# Nanobody design against 30S ribosomal protein S24e

Target, 30S ribosomal protein S24e: MDETILTLHPQGKKGVRIDRSKYDAMKNTLLQTLATRPLTHDELTNAVVKALKGKFQGSIRWYMEATKLDLEARKVIERVPGEAHDVYRVKKG

Starting nanobody, numbered sequentially along the chain: QVQLVESGGGLVQAEGSLRLSCLVSGDTSNTALMGWYRQAPGKQREFVARIYSTGSTDYADSVRGRFTISKDNSKKTLYLQMGSLQPEDTAVYYCRLLSISDYWGQGTQVTVSS

Modelled complex:
Amino acid sequence: MDETILTLHPQGKKGVRIDRSKYDAMKNTLLQTLATRPLTHDELTNAVVKALKGKFQGSIRWYMEATKLDLEARKVIERVPGEAHDVYRVKKG
Amino acid sequence: QVQLVESGGGLVQAEGSLRLSCLVSGDTSNTALMGWYRQAPGKQREFVARIYSTGSTDYADSVRGRFTISKDNSKKTLYLQMGSLQPEDTAVYYCRLLSISDYWGQGTQVTVSS
């Protein structure tokens, strides 16, 4: 397993290289949070911050955005179609 | 590690019903997204239904109104009640549990005859 990962972006923009351990912690947190229900971006952010406060070294919001974009690009999570606001869920396919 | 074992498949006539069960064994997290997928011969595996840890459900359009997903946490069992079955529902049905890891069962065959 590599010590770092280069994240993807759903629009093909330049990704960022982050520690694998921080990526994994954030990915697990995002997926556990979205296992409860689909969430708006604000709801997801609040839940992830609450879950990782005091347990995560670095900016929780920054790593969350980088990891969330990567999971969207990899088709692990998706935005719910037809919603006026950004609502996220684990991809159905 | 988690193991998923499906049961309840079989041969049924069109318009009939079946209930699939998926027994979950091993260590699971308190938060898990569980669901059913199916794969017909020569086709890609497709989503059928899922149930969130909160009890909310999603269904594929092709089964909405005919299939009902449910779970019994005390029995560690996920169910799929399938009604108004059509030949197009013929497939191997797979149980899925997504938590920290993504787990799949071995599948159970459902065959719907005309």

All structures and substitution effects here are inferred from computed predictions, not measured.

## 1. p.Tyr52Ile

Tyr52, in the nanobody's CDR2, lies against target Ala35, Thr36, Arg37 and Pro38, where a helix runs into a loop. Introduce p.Tyr52Ile and what you get is a steep decline in predicted binding. The mutant has no reliable pose, perhaps because isoleucine cannot cover this stretch as a broad ring does.

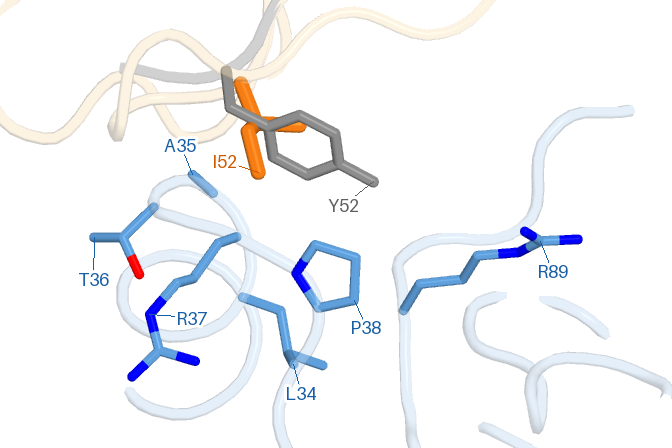
p.Tyr52Ile overlaid on the parent pose near target Ala35 to Pro38, with the old side chain gray, the new one orange and target residues blue. Throughout, dashed lines are the polar contacts of just the one model drawn; some don't hold up in repeat predictions, and the text doesn't count them.

## 2. p.Ala32Phe and p.Ile100Gln

Binder Ala32 (CDR1) grazes target Ala35, and Ile100 (CDR3) grazes target Asn28 and Gln32. Here's what the pair does to this binder: it sharply lowers predicted affinity. No dependable complex emerges, and these light contacts do not reveal which substitution is responsible.

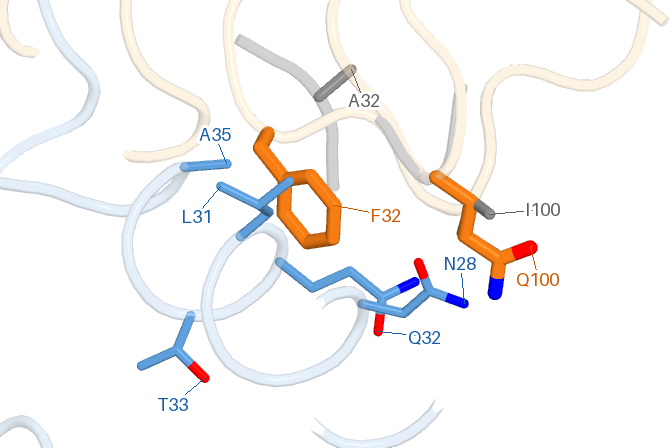
p.Ala32Phe and p.Ile100Gln overlaid on the parent pose near target Asn28, Gln32 and Ala35.

## 3. p.Thr54Ala

Thr54 (CDR2) rests on target Thr36 and hydrogen-bonds to its backbone. For p.Thr54Ala, predicted binding is higher, and this mutant becomes the parent sequence. Ala54 bonds to Thr36 backbone to backbone, so the smaller side chain may let the two main chains meet more favorably.

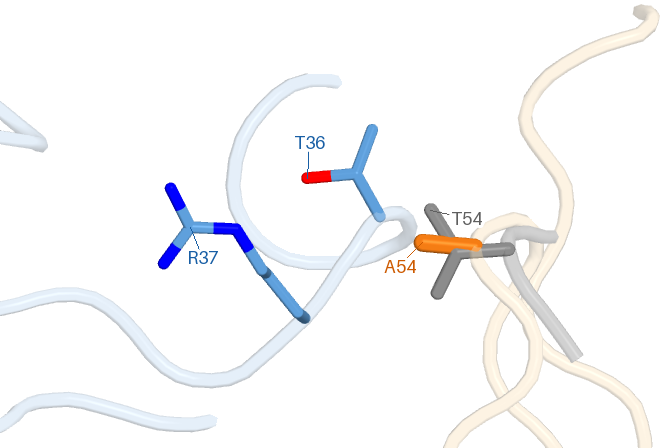
p.Thr54Ala beside target Thr36 and Arg37.

## 4. p.Leu33His and p.Asp58Tyr

Leu33 (CDR1) sits on target Ala35 and Val90, while Asp58 (CDR2) leans on target Lys92. Introduce both substitutions and predicted binding falls steeply, leaving the pose uncertain. Histidine puts a polar ring on a nonpolar patch, and tyrosine removes a negative charge beside a lysine; either could be costly.

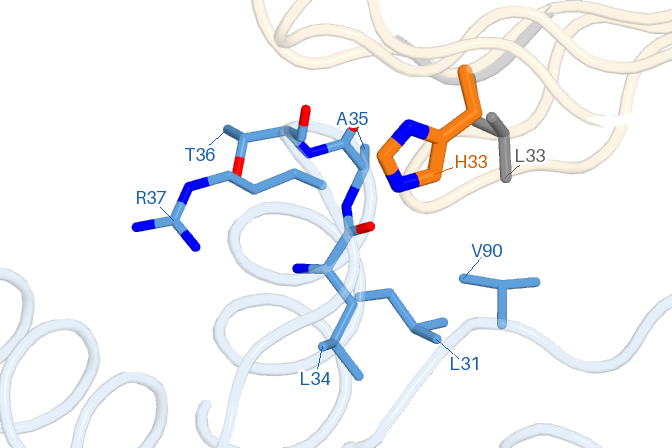
p.Leu33His overlaid on the parent pose near target Ala35 and Val90.

## 5. p.Leu33Met and p.Arg50Val

Leu33 contacts target Ala35 and Val90. Arg50 (CDR2) hydrogen-bonds to the target's Val90 backbone and lies along Lys92, close to the like-charged Arg89. Here's what these substitutions do: they greatly lower modelled affinity, and no convincing pose remains. Valine has no side-chain hydrogen-bond donor, making the loss of arginine a plausible cause, though it is not tested alone.

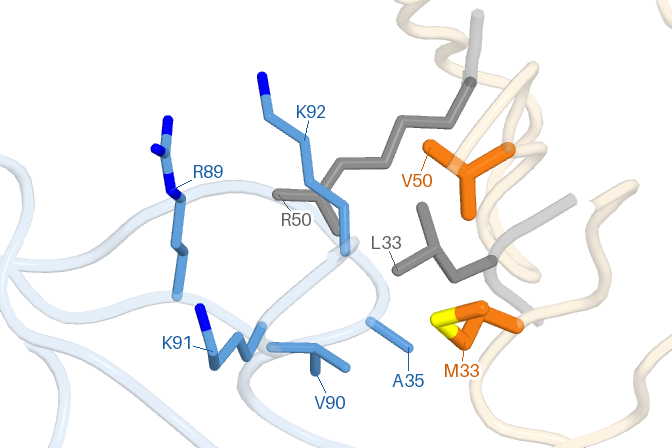
p.Arg50Val and p.Leu33Met with target Ala35 and Arg89 to Lys92.

## 6. p.Ala54Val

Ala54 shares a main-chain hydrogen bond with target Thr36. For p.Ala54Val, predicted binding is lower. Valine presses on Thr36 but loses that bond, possibly because its branched side chain holds the backbones apart.

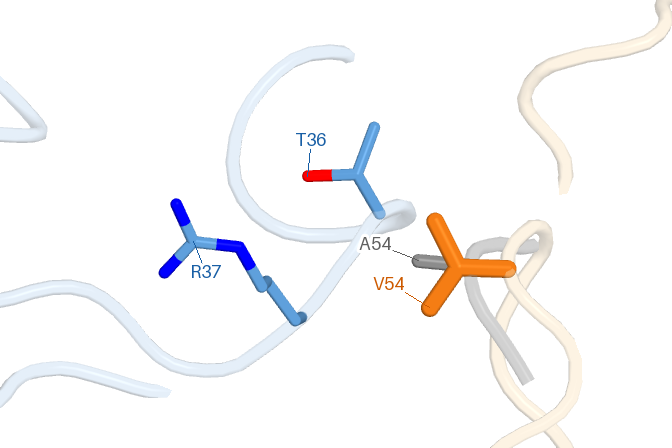
p.Ala54Val beside target Thr36 and Arg37.

## 7. p.Leu33Tyr

Leu33 covers the nonpolar side chains of target Ala35 and Val90. Introduce p.Leu33Tyr and what you get is a large decline in computed binding. The nanobody cannot be placed reliably, which suggests that a rigid ring is too bulky here, as histidine may also have been.

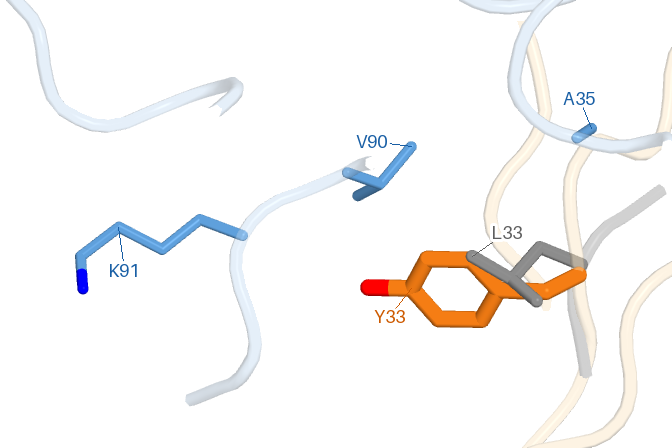
p.Leu33Tyr overlaid on the parent pose near target Ala35, Val90 and Lys91.

## 8. p.Ala54His

Ala54 meets target Thr36 through its backbone. Here's what p.Ala54His does to this binder: it lowers predicted affinity. Histidine rests on Thr36 and hydrogen-bonds to its backbone, and binder Thr31 now presses on target Ala35. These gains apparently do not replace the bond between the two main chains.

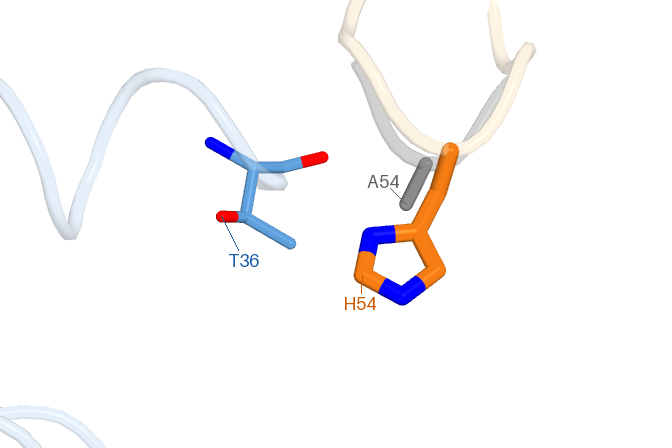
p.Ala54His beside target Thr36.

## 9. p.Arg50Lys and p.Tyr59Asn

Arg50 bonds to the target's Val90 backbone and flanks Lys92, which Tyr59 (CDR2) only brushes. For this pair, predicted binding is far lower, with no trustworthy pose. Lysine keeps the charge but lacks arginine's flat group of hydrogen-bond donors, so charge alone may be insufficient; Asn59 could also contribute.

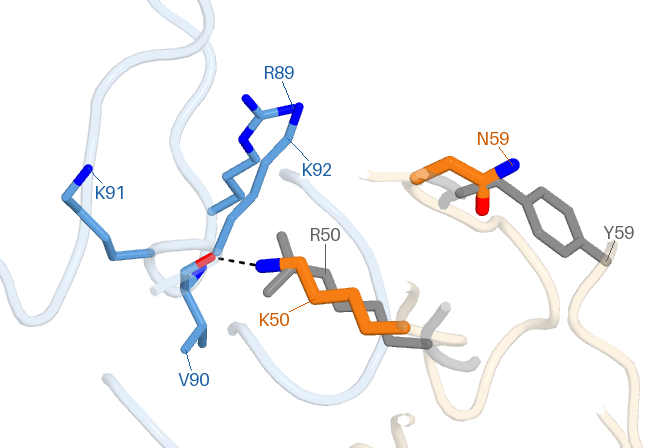
p.Arg50Lys and p.Tyr59Asn with target Arg89 to Lys92.

## 10. p.Tyr52Val and p.Ser53Val

Tyr52 spans target Ala35 to Pro38, and Ser53 (CDR2) makes a main-chain hydrogen bond with Ala35. Introduce both valines and expected binding drops sharply. The pose is unresolved. Losing the ring could suffice, as in mutant 1, but branching at position 53 might also strain the loop.

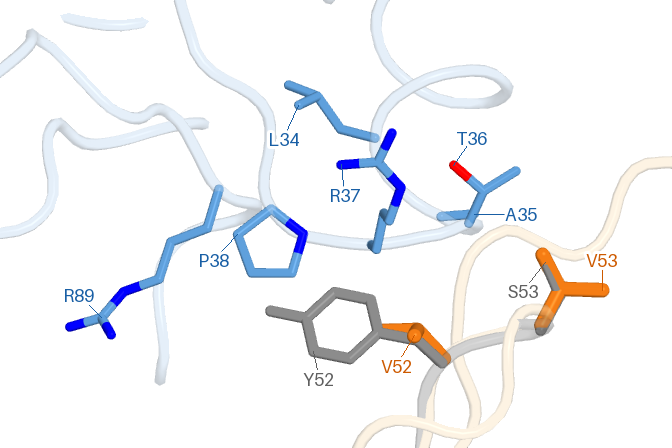
p.Tyr52Val and p.Ser53Val overlaid on the parent pose near target Ala35 to Pro38.

## 11. p.Tyr52Glu and p.Ser53Gln

Tyr52 and Ser53 hold the end of the target helix, by packing and by a backbone bond to Ala35, respectively. Here's what this pair does: it greatly lowers predicted affinity. No credible pose forms, even with target Arg37 nearby as a possible partner for glutamate. The ring's surface probably matters more, although Gln53 may share the blame.

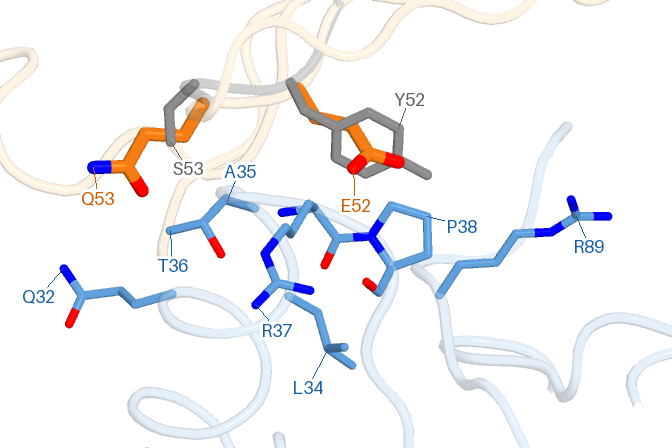
p.Tyr52Glu and p.Ser53Gln overlaid on the parent pose near target Ala35 to Pro38.

## 12. p.Ala54Asp

Ala54 is linked to target Thr36 backbone to backbone. For p.Ala54Asp, predicted binding is about steady, and the parent sequence keeps alanine. Aspartate preserves the link and touches target Thr36 and Arg37. Binder Asp58 gains a salt bridge to target Lys92, and Arg50 no longer crowds target Arg89. The preserved link may explain why aspartate is tolerated, but the added contacts bring no clear benefit.

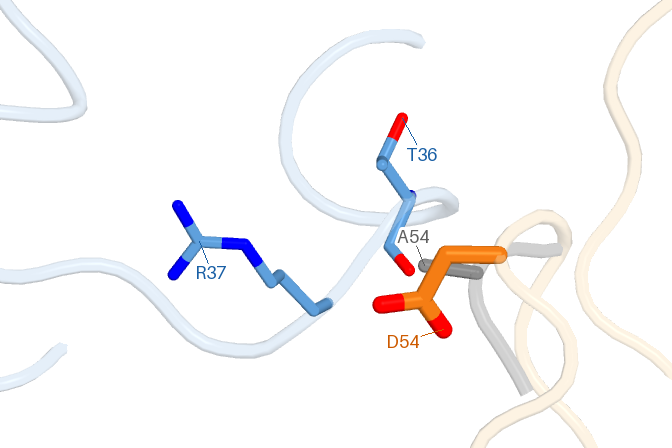
p.Ala54Asp beside target Thr36 and Arg37.

## 13. p.Thr31Asn and p.Leu33Met

Binder Thr31 (CDR1) skims target Gln32, Ala35 and Thr36, while Leu33 sits on target Ala35 and Val90. Introduce the pair and what you get is an improvement in predicted binding; both substitutions enter the parent sequence.

The new residues keep the same partners. Elsewhere, Asp58 trades packing on target Lys92 for salt bridges with Arg89 and Lys92, and Arg50 is no longer close to Arg89. Better charge pairing may account for the gain, though mutant 12 shows some of it without improving, and neither substitution can be credited alone. Methionine's acceptance here points to Val50 as the problem in mutant 5.

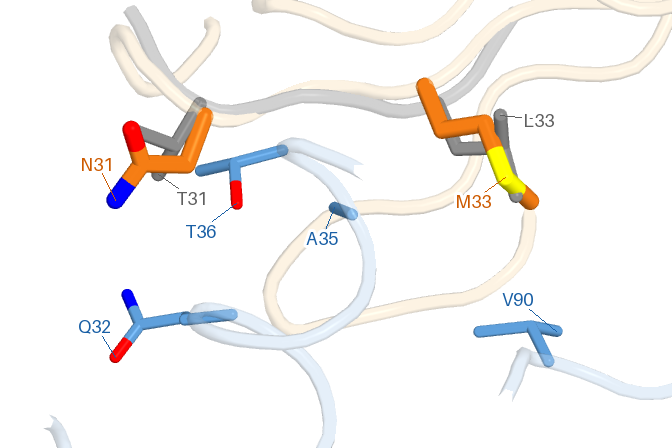
p.Leu33Met and p.Thr31Asn with target Gln32, Ala35, Thr36 and Val90.

## 14. p.Arg50Asp and p.Ala54Ile

Arg50 now hydrogen-bonds to the backbone of target Val90 and Lys91, and Ala54 to that of Thr36. Here's what these substitutions do: they sharply lower computed affinity.

Asp50 forms a salt bridge with target Lys92, and Ile54 lies against target Thr36 and Arg37. Binder Tyr37 and Arg96 gain backbone contacts at target Gly93 and Lys91, respectively, while Asp58 loses its bridge to Arg89. The backbone bonds from both substituted positions are gone, which probably outweighs the gains.

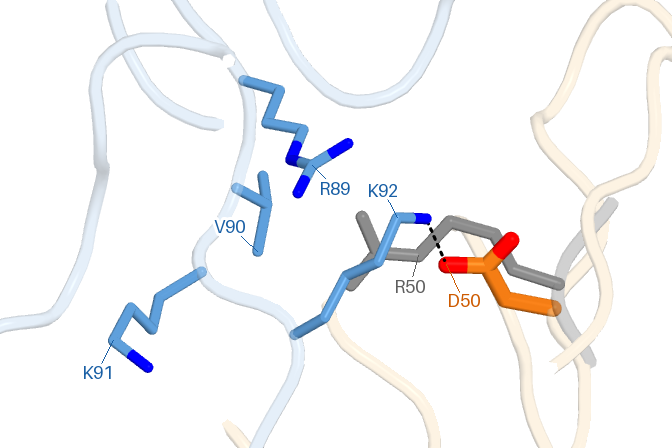
p.Arg50Asp with target Arg89 to Lys92.

## 15. p.Tyr59Thr and p.Leu98Gln

Tyr59 brushes target Lys92, and Leu98 (CDR3) rests on target Val90. For this pair, predicted binding is higher, and both substitutions join the parent sequence. Thr59 has no stable target contact, and Gln98 only grazes Ala35 and Val90. However, binder Arg50 now packs against Val90, and Ile100 against target Asn28. The benefit may be indirect, with neighbors settling closer, and cannot be assigned to either substitution.

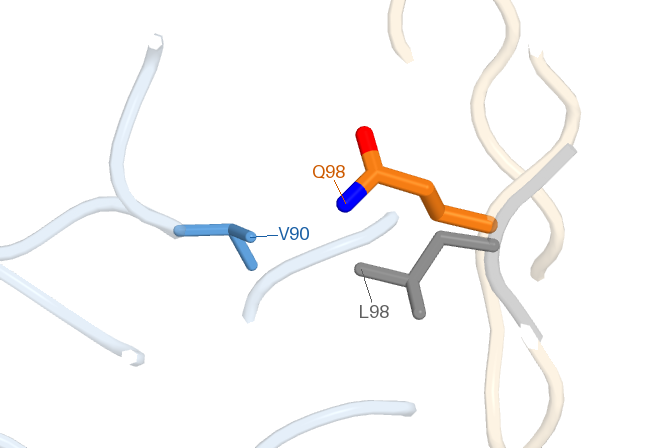
p.Leu98Gln beside target Val90.

## 16. p.Asn31Tyr and p.Ser53His

Binder Asn31 skims target Gln32, Ala35 and Thr36, and Ser53 bonds to the Ala35 backbone. Introduce both rings and what you get is a large decline in predicted binding. Tyr31 and His53 keep the same contacts, so the contacts do not explain the loss.

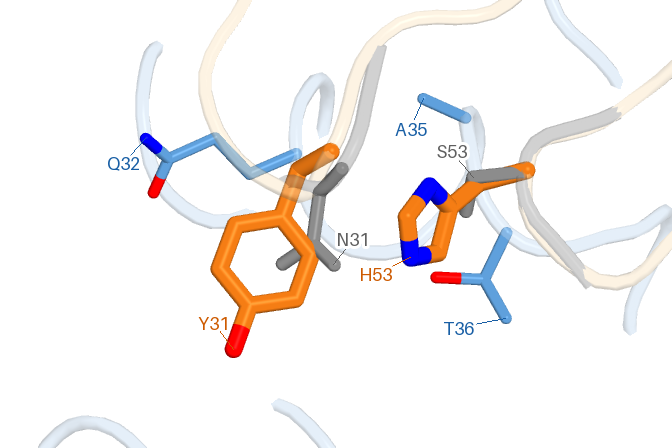
p.Asn31Tyr and p.Ser53His with target Gln32, Ala35 and Thr36.

## 17. p.Tyr52Arg and p.Ser99Asn

Tyr52 covers target Ala35 to Pro38, and Ser99 (CDR3) lightly touches target Leu31. Here's what the pair does to this binder: it greatly lowers expected affinity and leaves the pose in doubt. Arginine removes the ring and brings positive charge near target Arg37, a likely cause, although the effect of Asn99 is unknown.

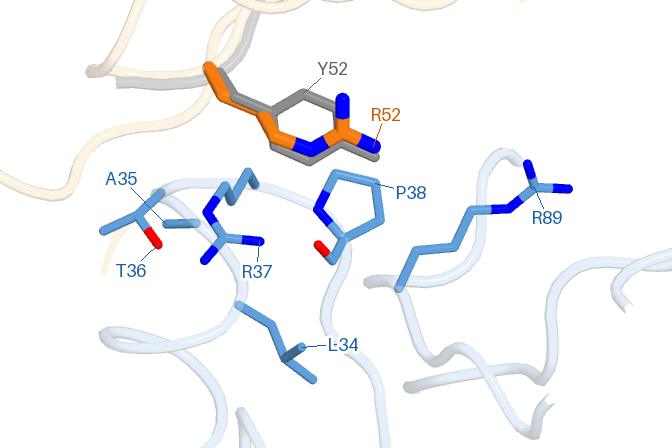
p.Tyr52Arg overlaid on the parent pose near target Ala35 to Pro38 and Arg89.

## 18. p.Asn31Leu and p.Tyr52Leu

Asn31 lies lightly on the target helix, and Tyr52 packs across its end. For the two leucines, predicted binding is far lower, without a reliable pose. Leu31 may contribute, but the result matches every other replacement of Tyr52 and suggests that hydrophobicity alone is not enough there.

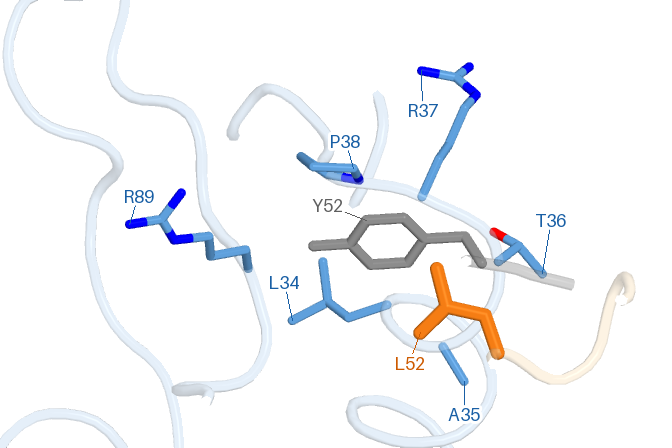
p.Tyr52Leu with target Ala35 to Pro38 and Arg89.

## What this target wants from a binder

The best design is mutant 15, carrying p.Thr31Asn, p.Leu33Met, p.Thr54Ala, p.Tyr59Thr and p.Leu98Gln. It has a confidently modelled interface and far better predicted binding than the starting nanobody.

Its sequence: QVQLVESGGGLVQAEGSLRLSCLVSGDTSNNAMMGWYRQAPGKQREFVARIYSAGSTDTADSVRGRFTISKDNSKKTLYLQMGSLQPEDTAVYYCRLQSISDYWGQGTQVTVSS

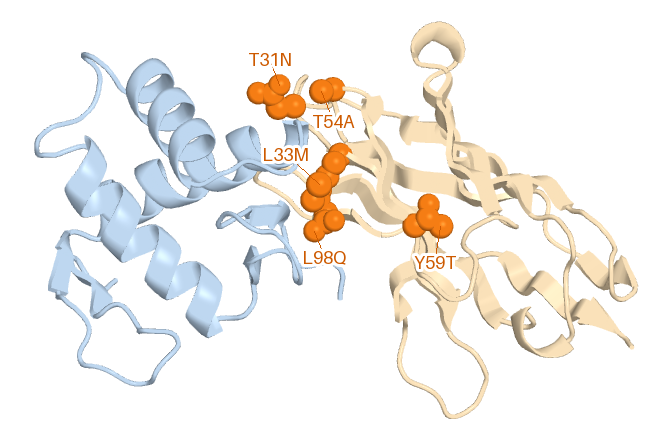
The whole complex, with the target pale blue, the binder pale orange and side chains that differ from the start as orange spheres.

At the end of the target helix, the predictions favor binder Tyr52 across Ala35 to Pro38, with Ser53 and Ala54 making main-chain bonds to Ala35 and Thr36. Aspartate is tolerated at position 54. Between target Ala35 and Val90, they favor a flexible nonpolar side chain at binder position 33, methionine or leucine.

Along target Arg89 to Lys92, they favor Arg50 for backbone hydrogen bonds and Asp58 for salt bridges. Framework residues Tyr37 and Phe47 also hold target Lys92, and Ile100 rests on target Asn28 and Gln32, though none of these three is tested alone.

The predictions argue against aliphatic or charged replacements for Tyr52, rings at position 33, and branched or bulky residues at position 54. They also disfavor giving up Arg50, even for lysine or a new salt bridge, although that evidence comes entirely from paired substitutions.